# Design review: a helical minibinder against a response regulator

The surface under review belongs to a response regulator transcription factor from the Bacteroidota/Chlorobiota group. It comprises a helical face of mixed nonpolar and charged residues, an aspartate cluster with its surrounding loops, and a helical patch near the C-terminus.

Target sequence: MEDNLIKVIVADDHTLVRDGIAEMVTAIGKYEVLAKVSNGKEAFEYAELLNPDIVLMDVDMPVMNGLEATQRIKSQLKGVKVVVLTMHGDPALIKRMMEIGAEGFLLKNSDREEFIDALDRVSHGKTYFSSDAAQAVISGKHVTPGNFTVGTDSILASTLSEREIEILRLVAEGFSNKEIGEKLFISHRTVDTHRTNLMKKLEIHNTAGLVRFALNNGLTQS

Starting binder, 65 residues long: SKRRLEWYLRPLKERRERLARKIERLEREGLHTGRALHAHFEAKRDLPKVEWIIRVLKGVIEEMQ

A model of the two together, with the target as the first chain:
């Protein structure tokens, strides 16, 4: 009876939001949710296993994880389409997702009609980029509710070296320079130098900013 | 079904209210510890997500009839 349902995987690390998205998709009546997953690794693995038509990929969770998963899906899983969901219209992120070949990009400020239209267009082999996301790319400005800034956090995170990421993670977890040095087998003075350089690179001026950056980019837990 | 979606809408609205109160409390008390900073960041990140899904879900429910 419903053999023609369009197969969907929903990837979002926020349980209530993820389940809400899955319930909405099911209620539209043209779709079947095959799996609900909490990270980009699971999104790729389940997409490989279940061969869905569409993956709804939240990139407000660890963006590097969602960006990496989208890249792997688009390069390795022919026929699987990716619709990116995000709270933020970061032009650099949008351009990167377009370059990777994501078929849809939808801001989480959309209404019901836009959400349905995006899925419908992508299910028919077309692309969908919300008007706010398209505007952000054209103007070069970050689009958030009630605020316009040029946002580069996710791209800046992708430019960090492995050592910079290690130090940032440990700073965000509350470790002292001494403790970080012990964990990484370097002097506390070297840690301080790395922190100073990291702050300059990220244009962040205090520990609270580093913590916020690390949390936003999923660098505090594995 | 419409009833299933309405049932799910209630915990979302409760979560929205809890997040809003948590943000207000943390801002009133001050963000002086790493724990407070983490809690504030997570709540500020999550609140708009919850608000978005409530809005879209309400729209879906209104069109079911």
């Amino acid at each position: 009876m419903e053999d023609n349902l369009i197969k969907v995987i929903v990837a979002d690390d926020h349980t209530l939001v993820r389940d809400g998205i899955a319930e909405m998709v099911t209620a539209i009546g043209k779709y079947e949710v095959l799996a609900k997953v909490s990270n980009g690794k699971e999104a790729f693995e389940y997409a490989e296993l279940l061969n869905p038509d569409i993956v709804l990929m939240d990139v407000d969770m660890p963006v590097m994880n969602g960006l990496e998963a989208t890249q792997r899906i688009k390069s390795q899983l022919k026929g699987v389409k990716v619709v990116v969901l995000t709270m933020h219209g970061d032009p650099a992120l949008i351009k990167r997702m377009m370059e990777i070949g994501a078929e849809g990009f939808l801001l989480k400020n959309s209404d019901r009609e836009e959400f349905i239209d995006a899925l419908d267009r992508v299910s028919h082999g077309k692309t969908y980029f919300s008007s706010d996301a398209a505007q952000a790319v054209i103007s070069g400005k970050h689009v958030t509710p009630g605020n316009f800034t040029v946002g580069t956090d996710s791209i800046l995170a992708s430019t960090l070296s492995e050592r910079e990421i290690e130090i940032l993670r440990l700073v965000a977890e509350g470790f002292s320079n001494k403790e970080i040095g012990e964990k990484l087998f370097i002097s506390h003075r070297t840690v301080d130098t790395h922190r100073t350089n990291l702050m300059k690179k990220l244009e962040i001026h205090n520990t609270a900013g580093l913590v916020r950056f690390a949390l936003n980019n999923g660098l505090t837990q594995s | 079904s419409k009833r299933r979606l309405e049932w799910y809408l209630r915990p979302l609205k409760e979560r929205r209210e809890r997040l809003a109160r948590k943000i207000e409390r943390l801002e009133r008390e001050g963000l002086h510890t790493g724990r407070a900073l983490h809690a504030h960041f997570e709540a500020k990140r999550d609140l708009p997500k919850v608000e978005w899904i409530i809005r879209v879900l309400k729209g879906v429910i209104e069109e079911m009839q």

All structures here are computed, and every judgement about binding comes from a prediction, not a measurement.

## The helical face and the aspartate cluster

The first round combines p.Leu5Arg, p.Leu37Lys and p.Glu63Asp in the binder, and the modelled interaction gets weaker. Neither design docks reliably, so contacts cannot explain the difference. The start remains the baseline, the best design so far, on which each round builds.

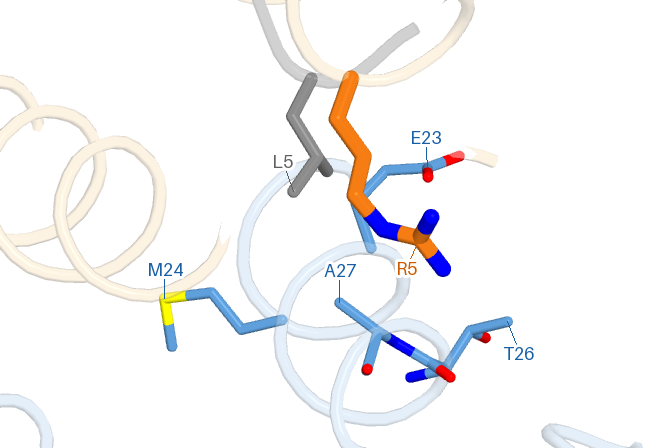
Binder swap p.Leu5Arg, old side chain gray and new orange, with target Glu23, Met24 and Ala27 in blue. Each close-up shows one of several predicted models, with close polar atoms joined by dashes; the description keeps to bonds found in a majority of the models.

On the binder's second helix, p.Ile53Trp is predicted to be harmful. Tryptophan adds considerable bulk, but without a dependable placement for either design, crowding is only a guess.

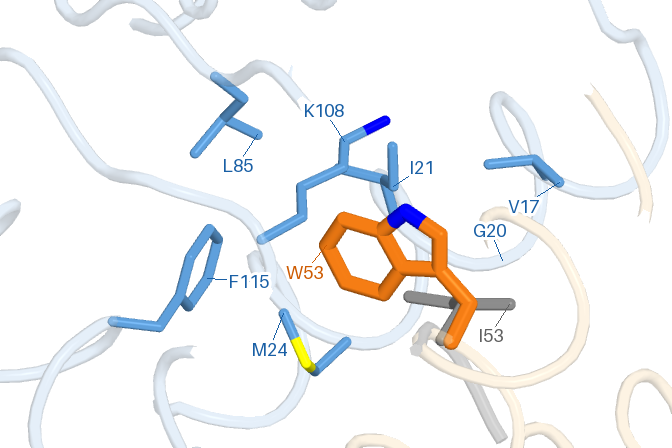
The p.Ile53Trp swap with target Val17, Gly20, Ile21 and Met24.

With p.Arg15Glu, on the first helix, the modelled interaction gets stronger. The binder now takes a definite position, its Glu15 hydrogen bonding to target His14 and resting against both His14 and Leu16. A carboxylate plausibly suits that histidine better than a positive arginine does. This becomes the baseline.

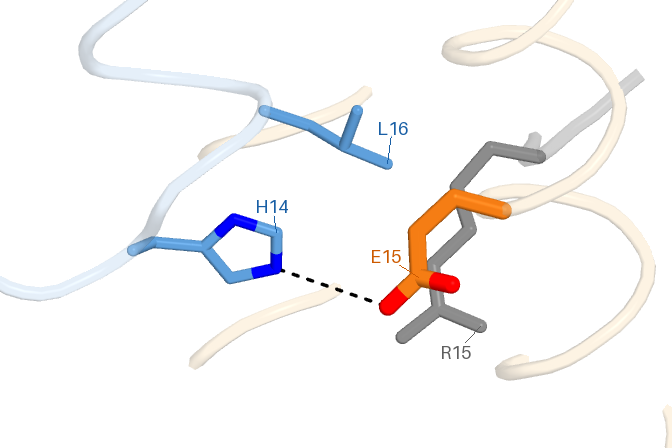
The p.Arg15Glu swap with target His14 and Leu16.

Together, p.Lys49Asn, p.Arg55Thr and p.Leu57Lys weaken the modelled interaction. In the baseline's second helix, Lys49 forms salt bridges with target Asp12, Asp13 and Asp58, Arg55 hydrogen bonds to the backbone of target Asn109 and Ser110, and Leu57 touches target Met24. The variant has no settled placement. Losing the charge that faces the aspartates is a likely cost, though no swap is isolated.

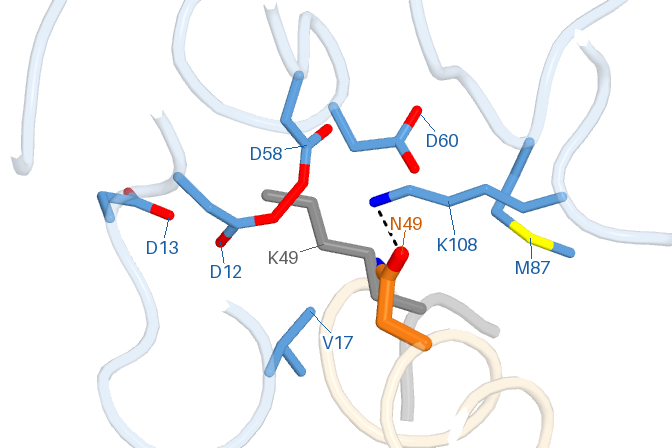
The p.Lys49Asn swap with target Asp12, Asp13, Asp58 and Lys108.

## Along the binder's second helix

Next, p.Arg35Tyr is predicted to be harmless, with no gain. Neither side chain keeps a lasting contact with the target, although elsewhere binder Val60 loses touch with target Met24. The baseline stands.

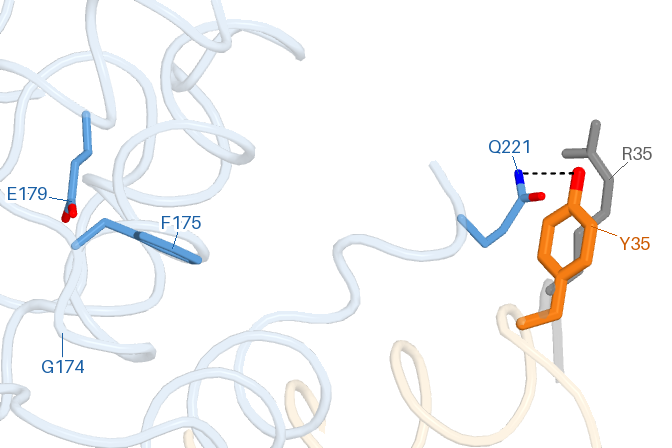
The p.Arg35Tyr swap with target Gly174, Phe175 and Glu179.

At the same position, p.Ser35 replaces arginine (p.Arg35Ser) and leaves the modelled interaction about level. Serine also finds no steady partner, which may be why size and charge matter so little here. Arg35 stays.

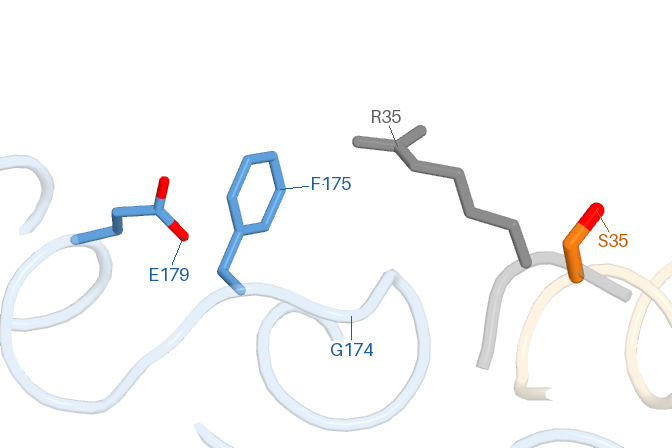
The p.Arg35Ser swap with target Gly174, Phe175 and Glu179.

The round pairing p.Arg35Leu with p.Gly59Trp and p.Glu63Gln is predicted to be harmful. Binder Gly59 had offered a backbone hydrogen bond to target Arg112, and Glu63 a salt bridge to the same residue. Docking now becomes uncertain. Since position 35 tolerates other swaps, suspicion falls on added bulk or lost charge beside that target arginine.

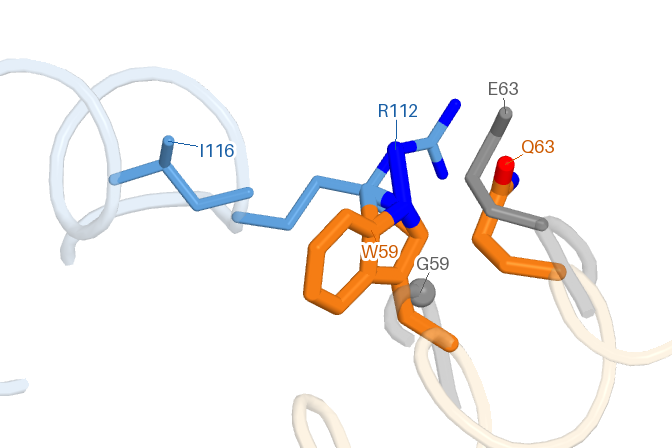
The p.Gly59Trp and p.Glu63Gln swaps with target Arg112 and Ile116.

Under p.Leu37Phe, p.His38Phe and p.Trp52Leu, the modelled interaction gets much weaker, and the binder cannot be placed with confidence. In the baseline, Leu37 lies against target Ala208 and Val211, while His38 hydrogen bonds to the backbone of target Ala172 and Glu173. Binder Trp52 nestles among target Ile21, Lys108, Asn109 and Phe115 and hydrogen bonds to Ser110. Separate patches change at once, so the blame cannot be divided.

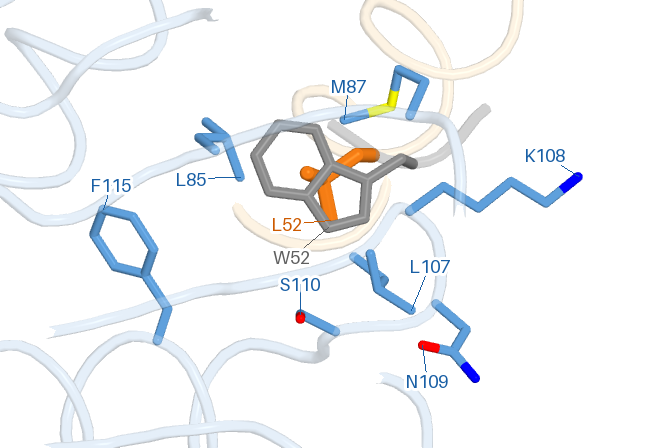
The p.Trp52Leu swap with target Lys108, Asn109, Ser110 and Phe115.

Taken alone, p.Trp52His is predicted to be harmful, and no reliable arrangement emerges. Histidine is aromatic and can hydrogen bond, but its smaller ring probably cannot both cover target Ile21 and Phe115 and reach Ser110 as the indole does.

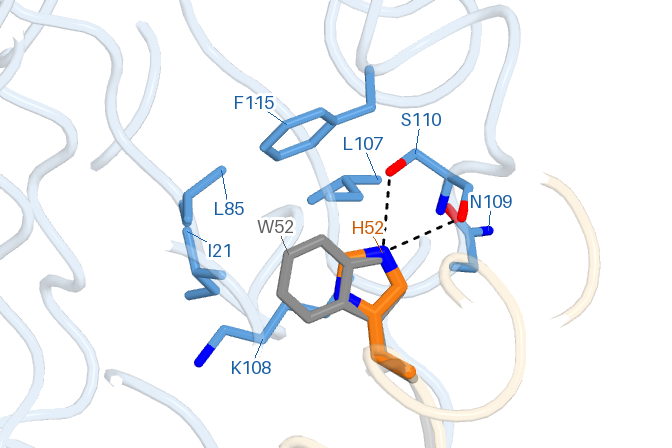
The p.Trp52His swap with target Ile21, Ser110 and Phe115.

Combining p.Leu31Met, p.His38Leu and p.Ile53Trp greatly weakens the modelled interaction and leaves the docking unresolved. Binder Leu31, in the loop, had no regular partner. Leucine at 38 gives up histidine's side-chain hydrogen bonding, and tryptophan may overfill the spot where Ile53 meets target Val17, Gly20 and Ile21. Either could contribute.

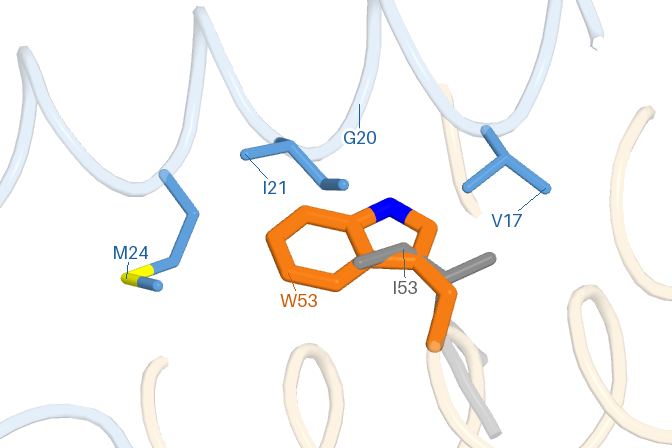
The p.Ile53Trp swap with target Val17, Gly20, Ile21 and Met24.

## Around target Leu16

With p.Pro11Lys, the modelled interaction gets much stronger. Both residues only graze target Leu16, and binder Tyr8 loses a hydrogen bond to target Glu23, so contacts do not explain the gain. Proline lacks the backbone amide hydrogen a helix uses, and replacing it may steady the first helix. Lys11 joins Glu15 in the baseline.

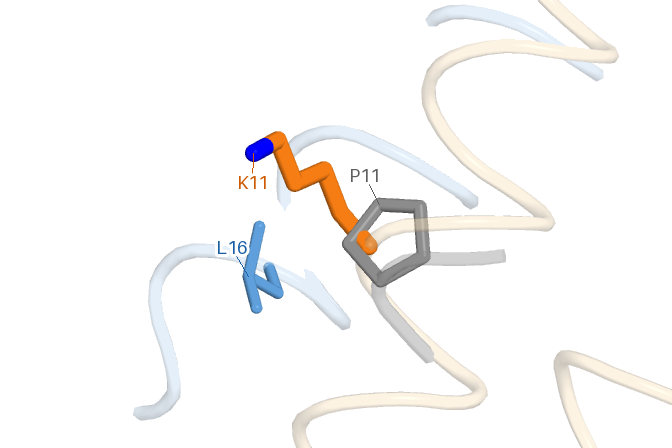
The p.Pro11Lys swap with target Leu16.

One position along, p.Leu12Glu is predicted to be very harmful. Leucine touches target Leu16 and Val17, whereas glutamate reaches only Leu16. The likely penalty is placing a charge against nonpolar side chains that cannot replace its surrounding water.

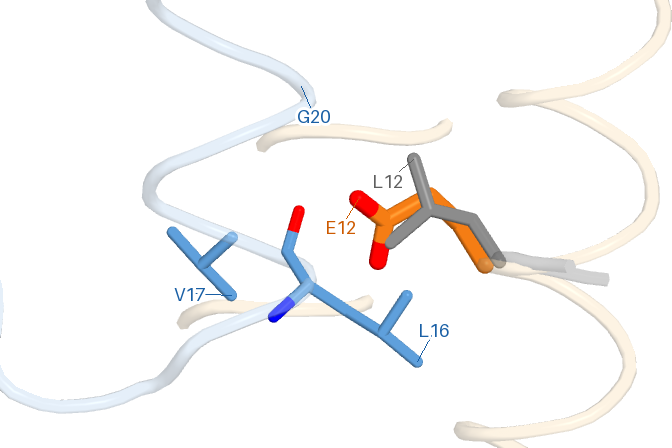
The p.Leu12Glu swap with target Leu16, Val17 and Gly20.

The modelled interaction weakens with p.Tyr8Trp, p.Arg45Asp and p.Val60Ile. Binder position 8 still meets target Asp19 and Glu23, and position 60 still meets target Met24 and Arg112. Position 45 trades a salt bridge to target Asp13 for one to Arg212, and binder Lys49 loses its bridge to target Asp12. Poorer pairing with the aspartates may outweigh the packing gained elsewhere, but the swaps are not separated.

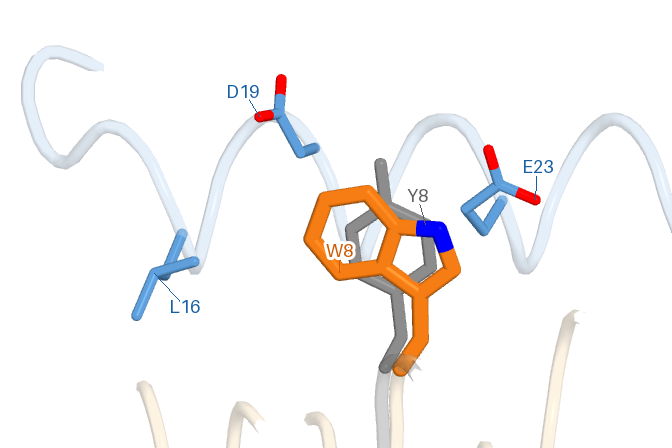
The p.Tyr8Trp swap, with the old binder laid onto the new pose, and target Leu16, Asp19 and Glu23.

## The C-terminal patch and the Met24 region

On the second helix, p.Phe41Val is predicted to be harmless. Phenylalanine leans on target Leu215, and valine touches both Leu215 and Arg212, so a ring seems unnecessary. With nothing gained, the baseline keeps Phe41.

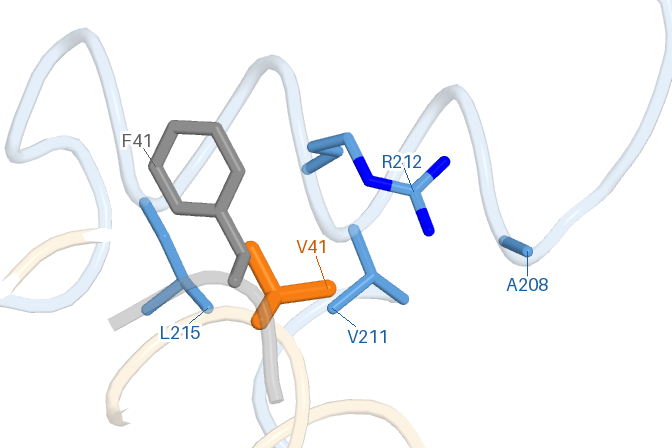
The p.Phe41Val swap with target Val211, Arg212 and Leu215.

As a set, p.Arg4Lys, p.Leu12Ile and p.Val56Tyr are predicted to be helpful. Lys4 preserves a salt bridge to target Glu23, and Ile12 holds target Leu16 but not Val17. Tyr56 stays against target Met24, Arg112 and Phe115 and adds a hydrogen bond to the Met24 backbone. The binder shifts: its Tyr8 gains hydrogen bonds to the backbone of target Leu16 and Gly20, while Trp52 loses one to target Ser110. No single swap can claim the gain, and all three carry forward.

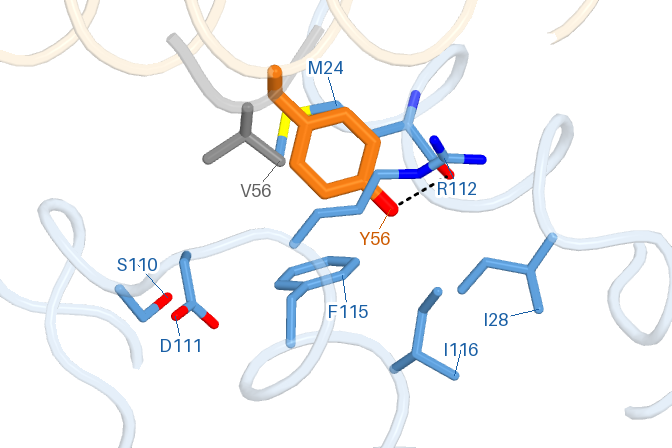
The p.Val56Tyr swap with target Met24, Arg112 and Phe115.

After p.Leu5Phe, the modelled interaction is weaker. The ring keeps leucine's contact with target Glu23 and adds Ala27, but binder Leu57 parts from target Glu23 and Met24. Extra bulk on the first helix may prop the second away from the surface.

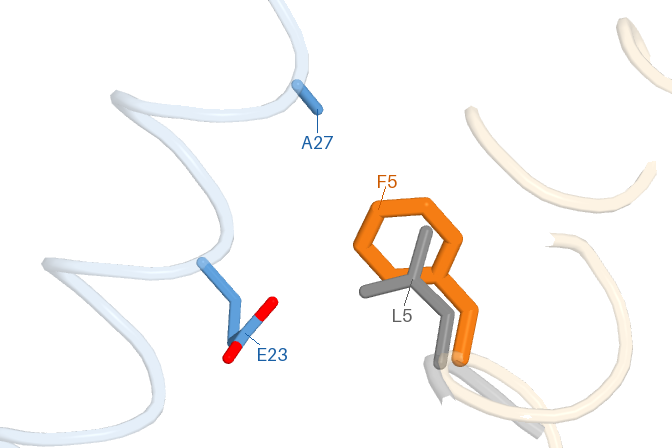
The p.Leu5Phe swap with target Glu23 and Ala27.

Making p.Ile12Leu, p.Ile53Phe and p.Tyr56Val together strengthens the modelled interaction. Leu12 still touches target Leu16. Phe53 adds target Ile21 to the Val17, Gly20 and Met24 that isoleucine covered, while Val56 gives up tyrosine's hydrogen bond and sits against target Met24, Asp111 and Phe115. The binder shifts again, bringing its Leu5 onto target Met24 and Ala27 and costing Tyr8 its hydrogen bonds to the target backbone. Fuller nonpolar packing may be responsible, though Phe53 is never tested alone.

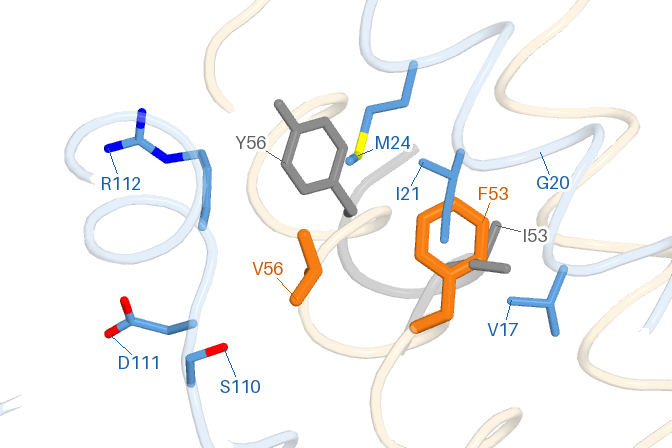
The p.Tyr56Val and p.Ile53Phe swaps with target Val17, Ile21, Met24 and Asp111.

## The whole interface

That last variant is the best overall, with a modelled interaction far stronger than the start's. It retains p.Arg4Lys, p.Pro11Lys, p.Arg15Glu and p.Ile53Phe.

Final sequence: SKRKLEWYLRKLKEERERLARKIERLEREGLHTGRALHAHFEAKRDLPKVEWFIRVLKGVIEEMQ

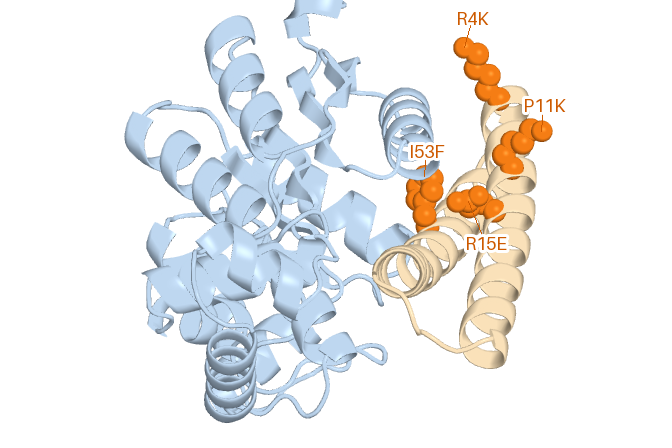
The final complex, target pale blue and binder pale orange, with side chains that differ from the start as orange spheres.

On the binder's second helix, the predictions favor tryptophan at 52, packed beside target Phe115 and hydrogen bonded to Ser110. Evidence from combined swaps also supports positive residues at 45 and 49 facing the target aspartates, histidine at 38, and phenylalanine at 53 alongside valine at 56.

On the first helix, they favor glutamate at 15 for target His14, an aliphatic residue at 12 for target Leu16, leucine at 5, and lysine over proline at 11. Positions 35 and 41 appear tolerant. The choices to avoid are a negative charge at 12, a smaller side chain at 52, phenylalanine at 5 and tryptophan at 53.